Designing a minibinder against RuvX

The target was the Holliday junction resolvase RuvX from Bifidobacteriaceae.

Target sequence: MSAPIWMGIDLGQARVGVALCDPELTLAYPAGKIEVQGDCFRALGPVVDLIHEHGVERVIVGYPLLLNGSEGGSAKKAKRWVRNLSRILNEEAALAKDSPVRVLLQDERLTTVSAHHQLYEAQIGGRGHKPLVDQQSAVVLLQSALDEYKVSKER

Starting binder sequence: PEELIRQIFDFADGLLEALRNLEMSPYSVLREFAAYLGSKSDQLSDEEIDAIWEIVLPRIREANAEAERKRRALQ

Folding the sequences together gives this model.
């Protein structure tokens, strides 16, 4: 039985970003983008295909809350997307008599905290620009979840 | 909202018929319906979306059970 892995998802207007990780749950890497033409729900089928292809047990989806913690339109859409994905995965697992894949919303403000740690280390050198990580948002989300899991597991 | 709800259930009925006729898998039906409903969700409340799923999912399960019986009878 192969070790299951995790997936990261960044819901964008034009594209849905995908990240995967190694079987040891250590390192996230970019795993492509899905063109959605303004409708992120077009990515549901392709994402389910990737989940099955790669043996994913857990999906981390960005939850773009406003800084004050309230839900804007993007956060509401992310929540609906996760509900739809979870319904598909739960029903498919029941049909196949498999364990269901878990889908979680990740507060994107937490990834900002992780970026603050990176900025603190880089600021020692007087950096001129902070890194642009828009193309790696799914990777940042997934890496944060992997790091948190590893800390809790080693206790 | 009444016309949209009717359109949604008409779409679901088409998928259910395709499943009963062995023209689609239950996996394809789930994915097609979820994408369709998601695309319409701007026009619906969370409560309406949940209610639609509570109606459609049991119908998918029933149609799939029928499709499975037909499939086994052909073997």
């Amino acid at each position: 039985m192969s070790a299951p892995i995790w997936m990261g998802i960044d819901l964008g207007q034009a594209r849905v970003g995908v990240a995967l990780c190694d079987p040891e749950l250590t390192l996230a890497y970019p795993a492509g983008k899905i063109e959605v033409q303004g409708d992120c729900f077009r990515a549901l089928g392709p994402v389910v295909d990737l989940i099955h292809e790669h043996g994913v047990e857990r999906v981390i989806v960005g939850y773009p809350l406003l800084l004050n913690g309230s839900e804007g339109g993007s956060a509401k859409k992310a929540k609906r997307w996760v509900r739809n994905l979870s319904r598909i995965l739960n029903e498919e697992a029941a049909l196949a008599k498999d364990s269901p894949v878990r889908v979680l919303l990740q507060d994107e403000r937490l990834t900002t905290v992780s970026a603050h740690h990176q900025l603190y280390e880089a600021q020692i050198g007087g950096r001129g620009h902070k890194p642009l990580v828009d193309q790696q948002s799914a990777v940042v989300l997934l890496q944060s979840a992997l790091d948190e899991y590893k800390v809790s597991k080693e206790r | 909202p009444e016309e949209l709800i009717r359109q949604i259930f008409d779409f679901a009925d088409g998928l259910l018929e395709a499943l009963r006729n062995l023209e689609m898998s239950p996996y394809s039906v789930l994915r097609e319906f979820a994408a369709y409903l998601g695309s319409k969700s701007d026009q619906l409340s969370d409560e309406e979306i949940d209610a639609i799923w509570e109606i459609v999912l049991p119908r998918i399960r029933e149609a799939n059970a029928e499709a499975e019986r037909k499939r086994r009878a052909l073997q």

The structures and outcomes described here came from computational prediction rather than measurement, and real binding may differ.

The first trial, Tyr27→Asp in the binder's second helix, was predicted to be strongly deleterious. The tyrosine had rested against the target's Glu92 and Leu95, and with aspartate the binder could no longer be placed reliably on the target. A short, negative side chain probably left the leucine uncovered while facing a glutamate of the same charge.

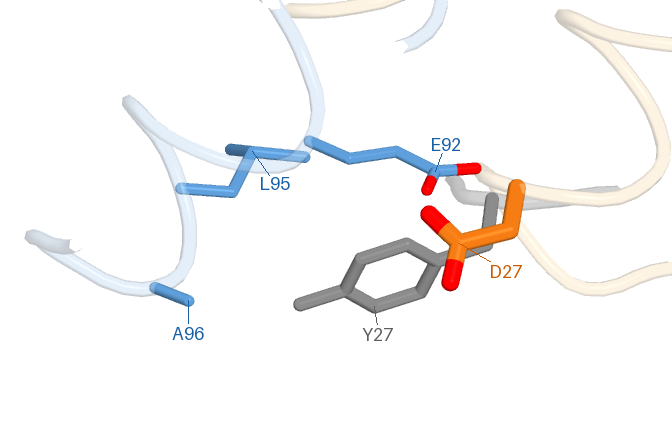
Tyr27→Asp near the target's Glu92, Leu95 and Ala96, with the old side chain gray, the new one orange and target residues blue. Dashes in these pictures mark polar contacts in a single prediction; only those that persist from model to model count as bonds in the text.

Tyr27→Phe, at the same position, was predicted to be deleterious. The ring still lay against the target's Glu92 and Leu95, but elsewhere hydrogen bonds disappeared between the binder's Ala34 backbone and the target's Asn84, and between the binder's Ser39 and the target's Asp39. The tyrosine hydroxyl may have helped seat the helix, although it had no identified partner.

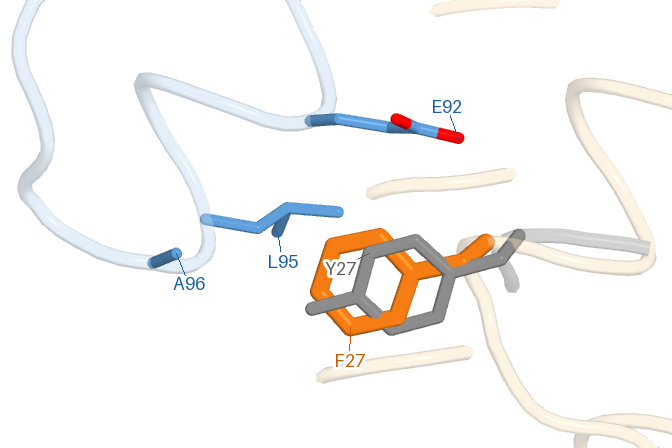
Tyr27→Phe with the target's Glu92, Leu95 and Ala96.

For Ala34→Phe, further along that helix, the predicted effect was strongly deleterious. Alanine had touched the target's Ile88 while its backbone bonded to Asn84, whereas the variant gave no dependable binding arrangement. Where a backbone comes this close to the target, there is probably no room for an aromatic ring.

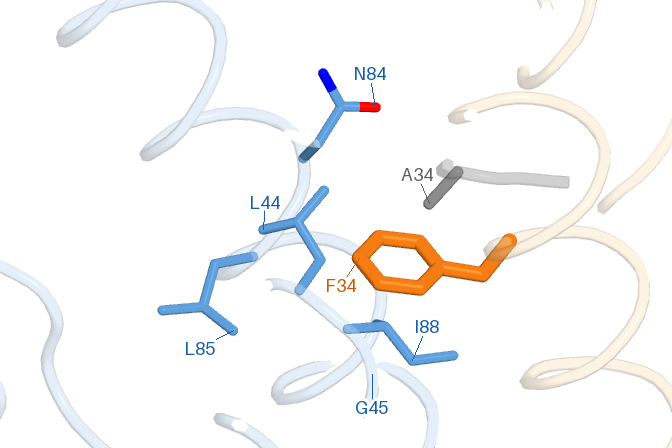
Ala34→Phe among the target's Leu44, Gly45, Asn84, Leu85 and Ile88.

Leu30→Ile was also predicted to be strongly deleterious. Isoleucine kept the leucine's contact with the target's Glu91 and reached Ile88 as well, but the binder's Ala34 lost its backbone bond to the target's Asn84. Isoleucine branches closer to the main chain than leucine does, which may have disturbed the fit of the helix.

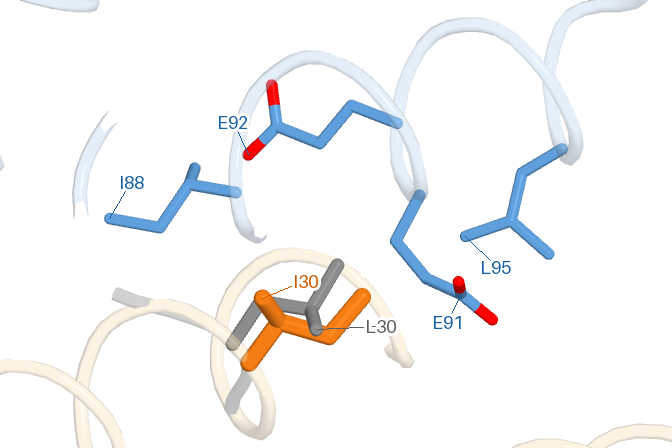
Ile30 replacing Leu30 beside the target's Ile88, Glu91, Glu92 and Leu95.

In the binder loop after the second helix, Asp42→Arg was predicted to be deleterious. Aspartate had only grazed the target's Lys77 and Arg80, while arginine brought a positive charge close to Lys77. Repulsion was a plausible contributor, and the hydrogen bonds from the binder's Ala34 and Ser39 were lost too.

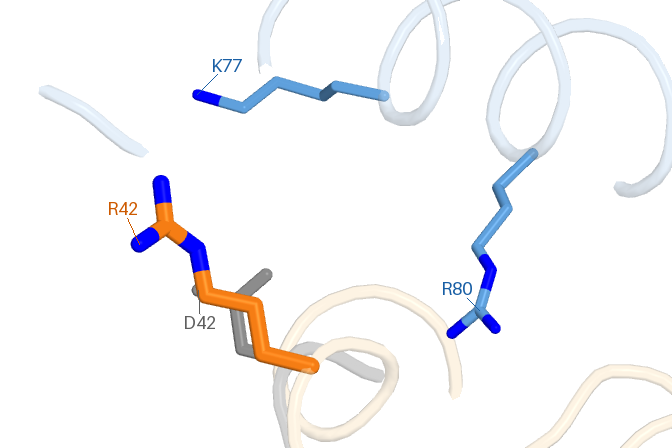
Asp42→Arg near the target's Lys77 and Arg80.

The prediction for the binder's Ser39→Ala was deleterious. Serine had formed a hydrogen bond with the target's Asp39, but alanine, lacking a hydroxyl, merely brushed Asp39 and Phe41. The binder's Ala34 also lost its bond to the target's Asn84, suggesting that the serine helped hold this end of the helix in place.

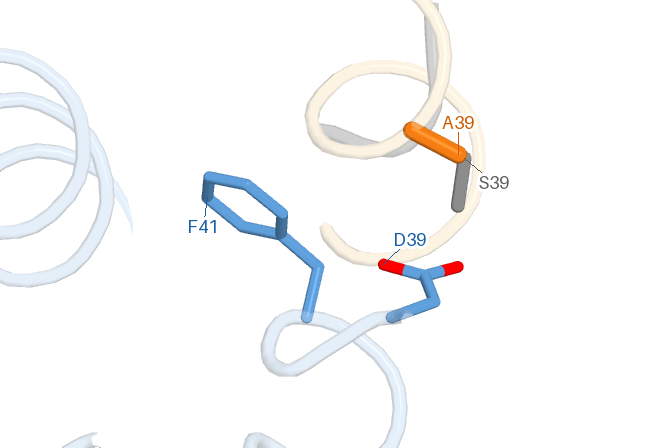
The binder's Ser39→Ala beside the target's Asp39 and Phe41.

Trp53→Glu, in the binder's third helix, was predicted to be strongly deleterious. Tryptophan had hydrogen bonded to the target's Asn84 and lain against Arg87, and glutamate traded these contacts for a salt bridge with Arg83. An added charge pair apparently could not replace a broad ring, which can cover much of an arginine side chain.

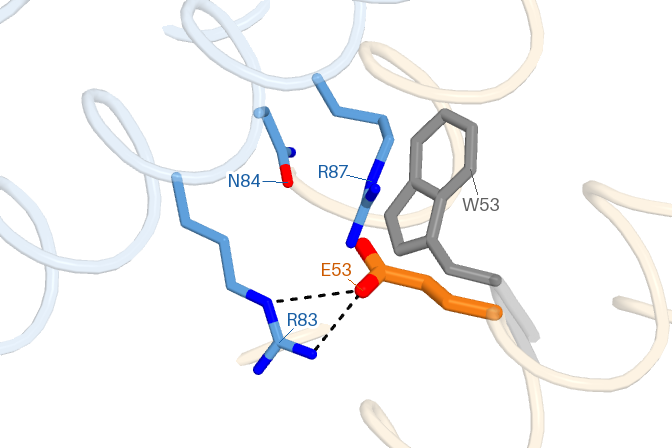
Trp53→Glu with the target's Arg83, Asn84 and Arg87.

A strongly deleterious effect was predicted for Asp50→Tyr, roughly a turn earlier in that helix. Aspartate had formed salt bridges with the target's Arg83 and Arg87, while tyrosine made only glancing contact with Arg87. The binder's Arg31 gained a contact with the target's Ile88, but this evidently did not make up for removing a negative charge from a positive patch.

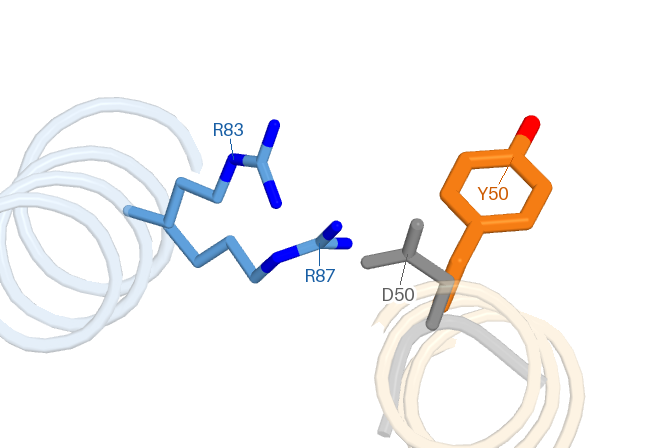
Asp50→Tyr facing the target's Arg83 and Arg87.

Back on the second helix, Arg31→Lys was predicted to be strongly deleterious. Lysine preserved the contact with the target's Val48 and the salt bridge with Asp49, but not the bridge with Glu92. The hydrogen bonds from the binder's Ala34 and Ser39 also went, as did the bridge from its Asp50 to the target's Arg83. Charge alone seemed insufficient, probably because arginine's longer reach and broad tip let it span separate carboxylates.

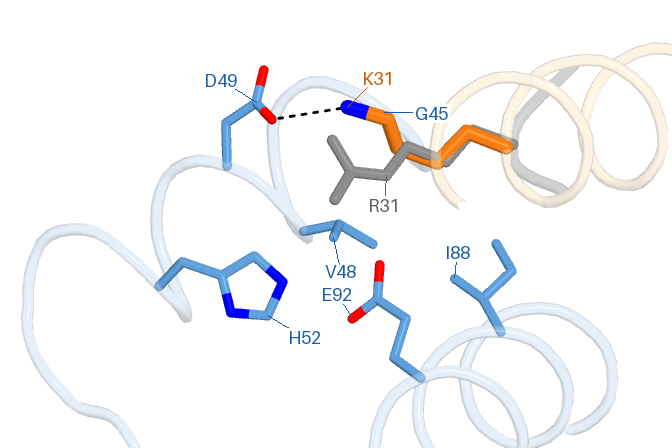
Arg31→Lys among the target's Gly45, Val48, Asp49, His52, Ile88 and Glu92.

Leu57→His, on the third helix, had a strongly deleterious predicted effect. Leucine had sat against the target's Glu91, whereas histidine hardly met Glu91 or Arg87, and the binder's Ser39 and Trp53 lost their hydrogen bonds to the target. A glutamate has a nonpolar stem, which leucine may have fitted better than a flat, polar ring could.

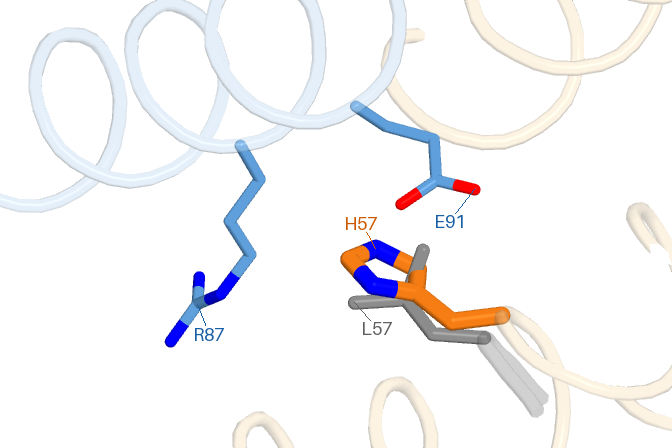
Leu57→His near the target's Arg87 and Glu91.

Asp50→Thr was predicted to be deleterious. Threonine only skimmed the target's Arg87, and the salt bridges with Arg83 and Arg87 were gone. Since a small and a large uncharged residue both fared worse than aspartate, the negative charge was probably what mattered, with tyrosine's bulk perhaps adding to its cost.

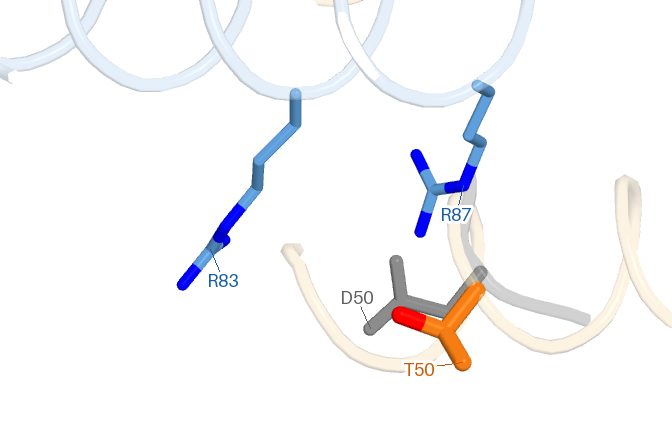
Asp50→Thr with the target's Arg83 and Arg87.

At the neighboring binder position, Ile49→Thr was predicted to be beneficial. Isoleucine had leaned on the target's Arg80, while threonine made only faint contact with Arg87. The backbone bonds from the binder's Ser41 and Leu44 to the target's Arg80 were lost, along with the bond from its Trp53 to Asn84. These contacts did not explain the gain, though a smaller, more polar residue may have suited the charged surroundings. The variant replaced the starting sequence as the best design so far.

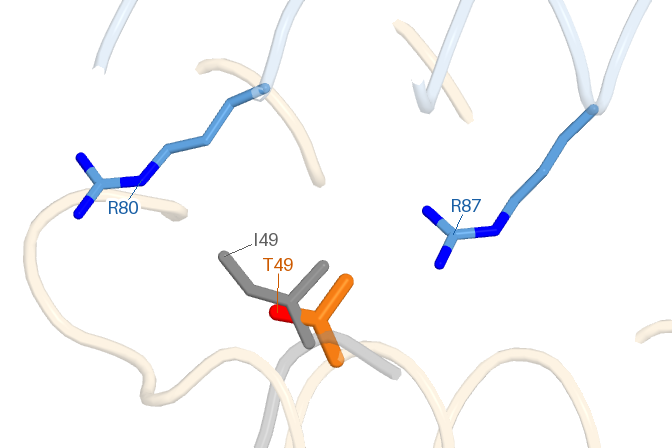
Ile49→Thr near the target's Arg80 and Arg87.

Made on that background, Ala34→Gly was predicted to be strongly beneficial. Glycine gave up the contact with the target's Ile88 but kept the backbone bond to Asn84. The binder's Leu30 gained contact with the target's Glu92, its Ser41 bonded to Arg80, and its Trp53 recovered the bond to Asn84. Glycine usually destabilizes a helix, but here removing the methyl group may have let the surfaces settle closer, consistent with the poor result for phenylalanine. The best design so far now carried Ile49→Thr + Ala34→Gly, and subsequent changes were made on it.

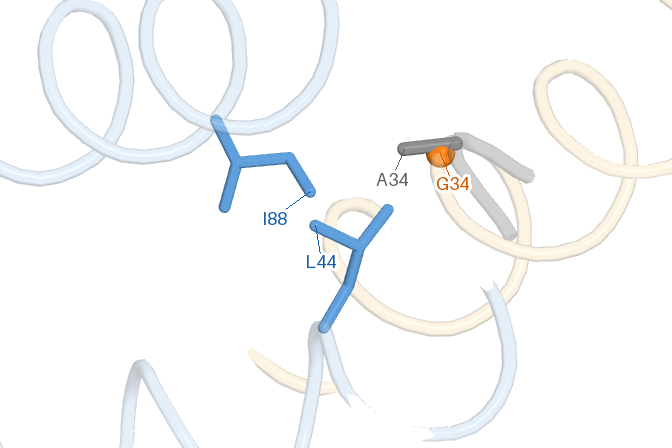
Ala34→Gly beside the target's Leu44 and Ile88.

Tyr27→Arg was predicted to be strongly deleterious. Arginine touched the target's His52 and Glu92, but it formed no salt bridge and left Leu95. Together with the aspartate and phenylalanine results, this suggested that the position needed a ring covering the leucine more than a charge of either sign.

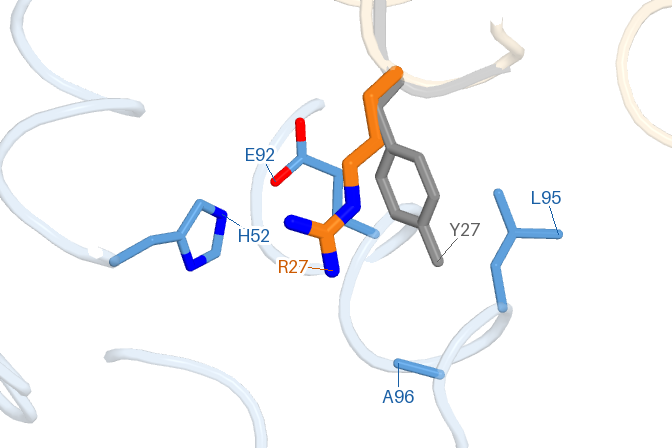
Tyr27→Arg with the target's His52, Glu92, Leu95 and Ala96.

In the binder loop, Asp42→Gly was predicted to be neutral, and it was not carried forward. Aspartate and glycine alike had only marginal contact with the target's Arg80, so the carboxylate apparently contributed little.

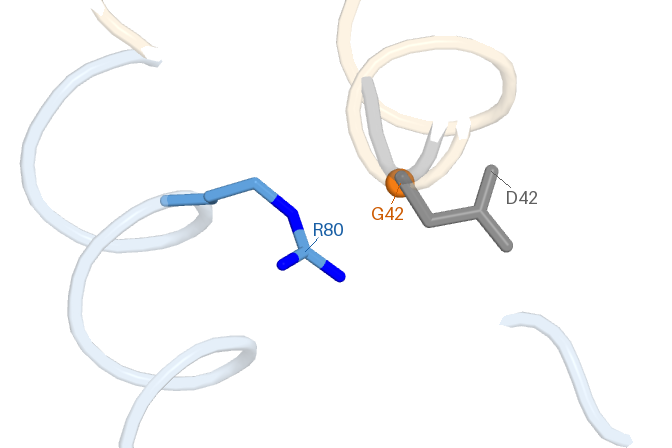
Asp42→Gly near the target's Arg80.

For Asp42→Tyr, the predicted outcome was deleterious. Tyrosine, like aspartate, scarcely reached the target's Arg80, so the contacts offered no clear cause. With glycine tolerated and both arginine and tyrosine disfavored, this loop position may have been sensitive to bulk.

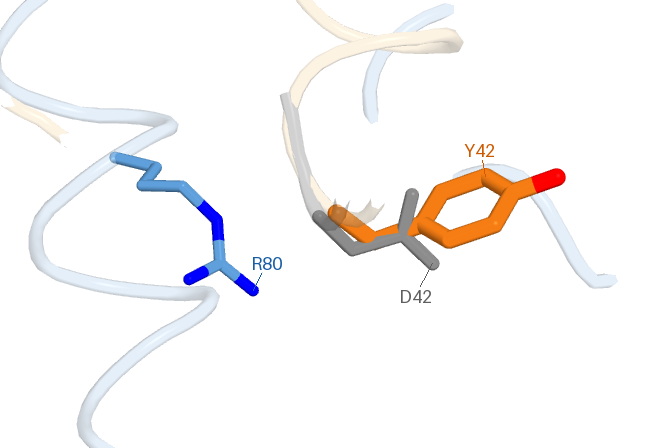
Asp42→Tyr beside the target's Arg80.

On the binder's second helix, Ala35→Ser was predicted to be neutral and was not kept. Alanine had lightly touched the target's Phe41 and Leu44, and serine added a hydrogen bond to the Phe41 backbone. Such a bond can bring little net gain, perhaps because its partners must first give up bonds to water.

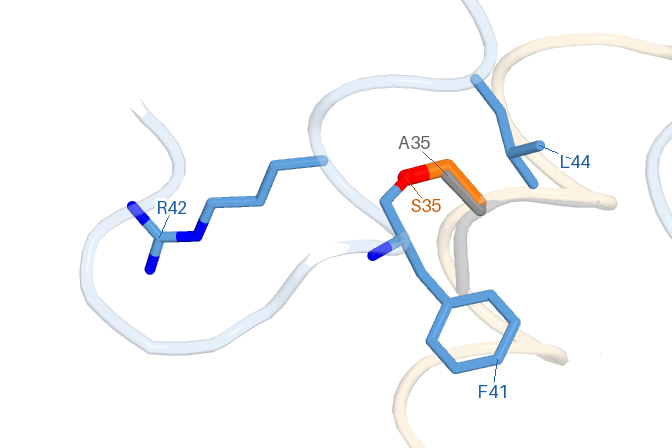
Ala35→Ser with the target's Phe41, Arg42 and Leu44.

The best design overall therefore carried Ile49→Thr + Ala34→Gly. It was predicted to be a large improvement on the starting binder, and its interface was modelled with confidence.

Final binder sequence: PEELIRQIFDFADGLLEALRNLEMSPYSVLREFGAYLGSKSDQLSDEETDAIWEIVLPRIREANAEAERKRRALQ

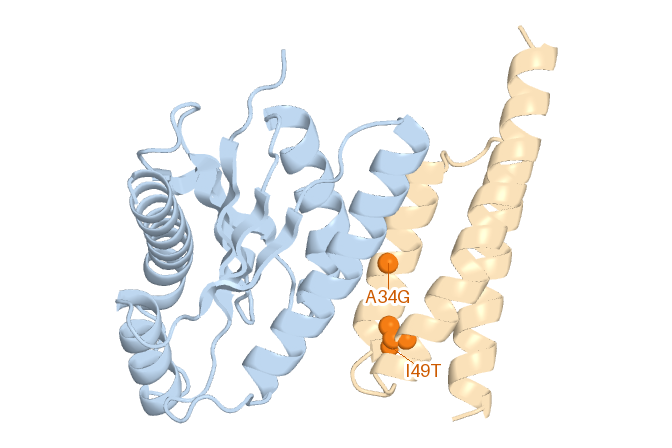
The whole final complex, with the target pale blue, the binder pale orange and the side chains that differ from the start shown as orange spheres.

Along the binder's second helix, the predictions favored tyrosine at 27 against the target's Glu92 and Leu95, leucine at 30 against Glu91 and Glu92, and arginine at 31 bridging Asp49 and Glu92. Glycine was preferred at 34, where the backbone met the target's Asn84, and serine at 39 supplied a hydroxyl for the target's Asp39.

Along the third helix, they favored tryptophan at 53 against the target's Asn84 and Arg87, aspartate at 50 between Arg83 and Arg87, leucine at 57 against Glu91, and threonine over isoleucine at 49. In the final model, the binder's Asp46, Glu54 and Arg61 also formed salt bridges with the target's Arg83, Arg87 and Glu91, respectively, although those positions were never varied.

The predictions argued against bulk at binder positions 34 and 42, charge at 27, loss of the negative charge at 50, and polar replacements for Trp53 or Leu57. Even conservative swaps at 27, 30 and 31 were disfavored. Overall, they favored a close fit of shape, with charged side chains able to reach their partners, over simply adding hydrogen bonds or salt bridges.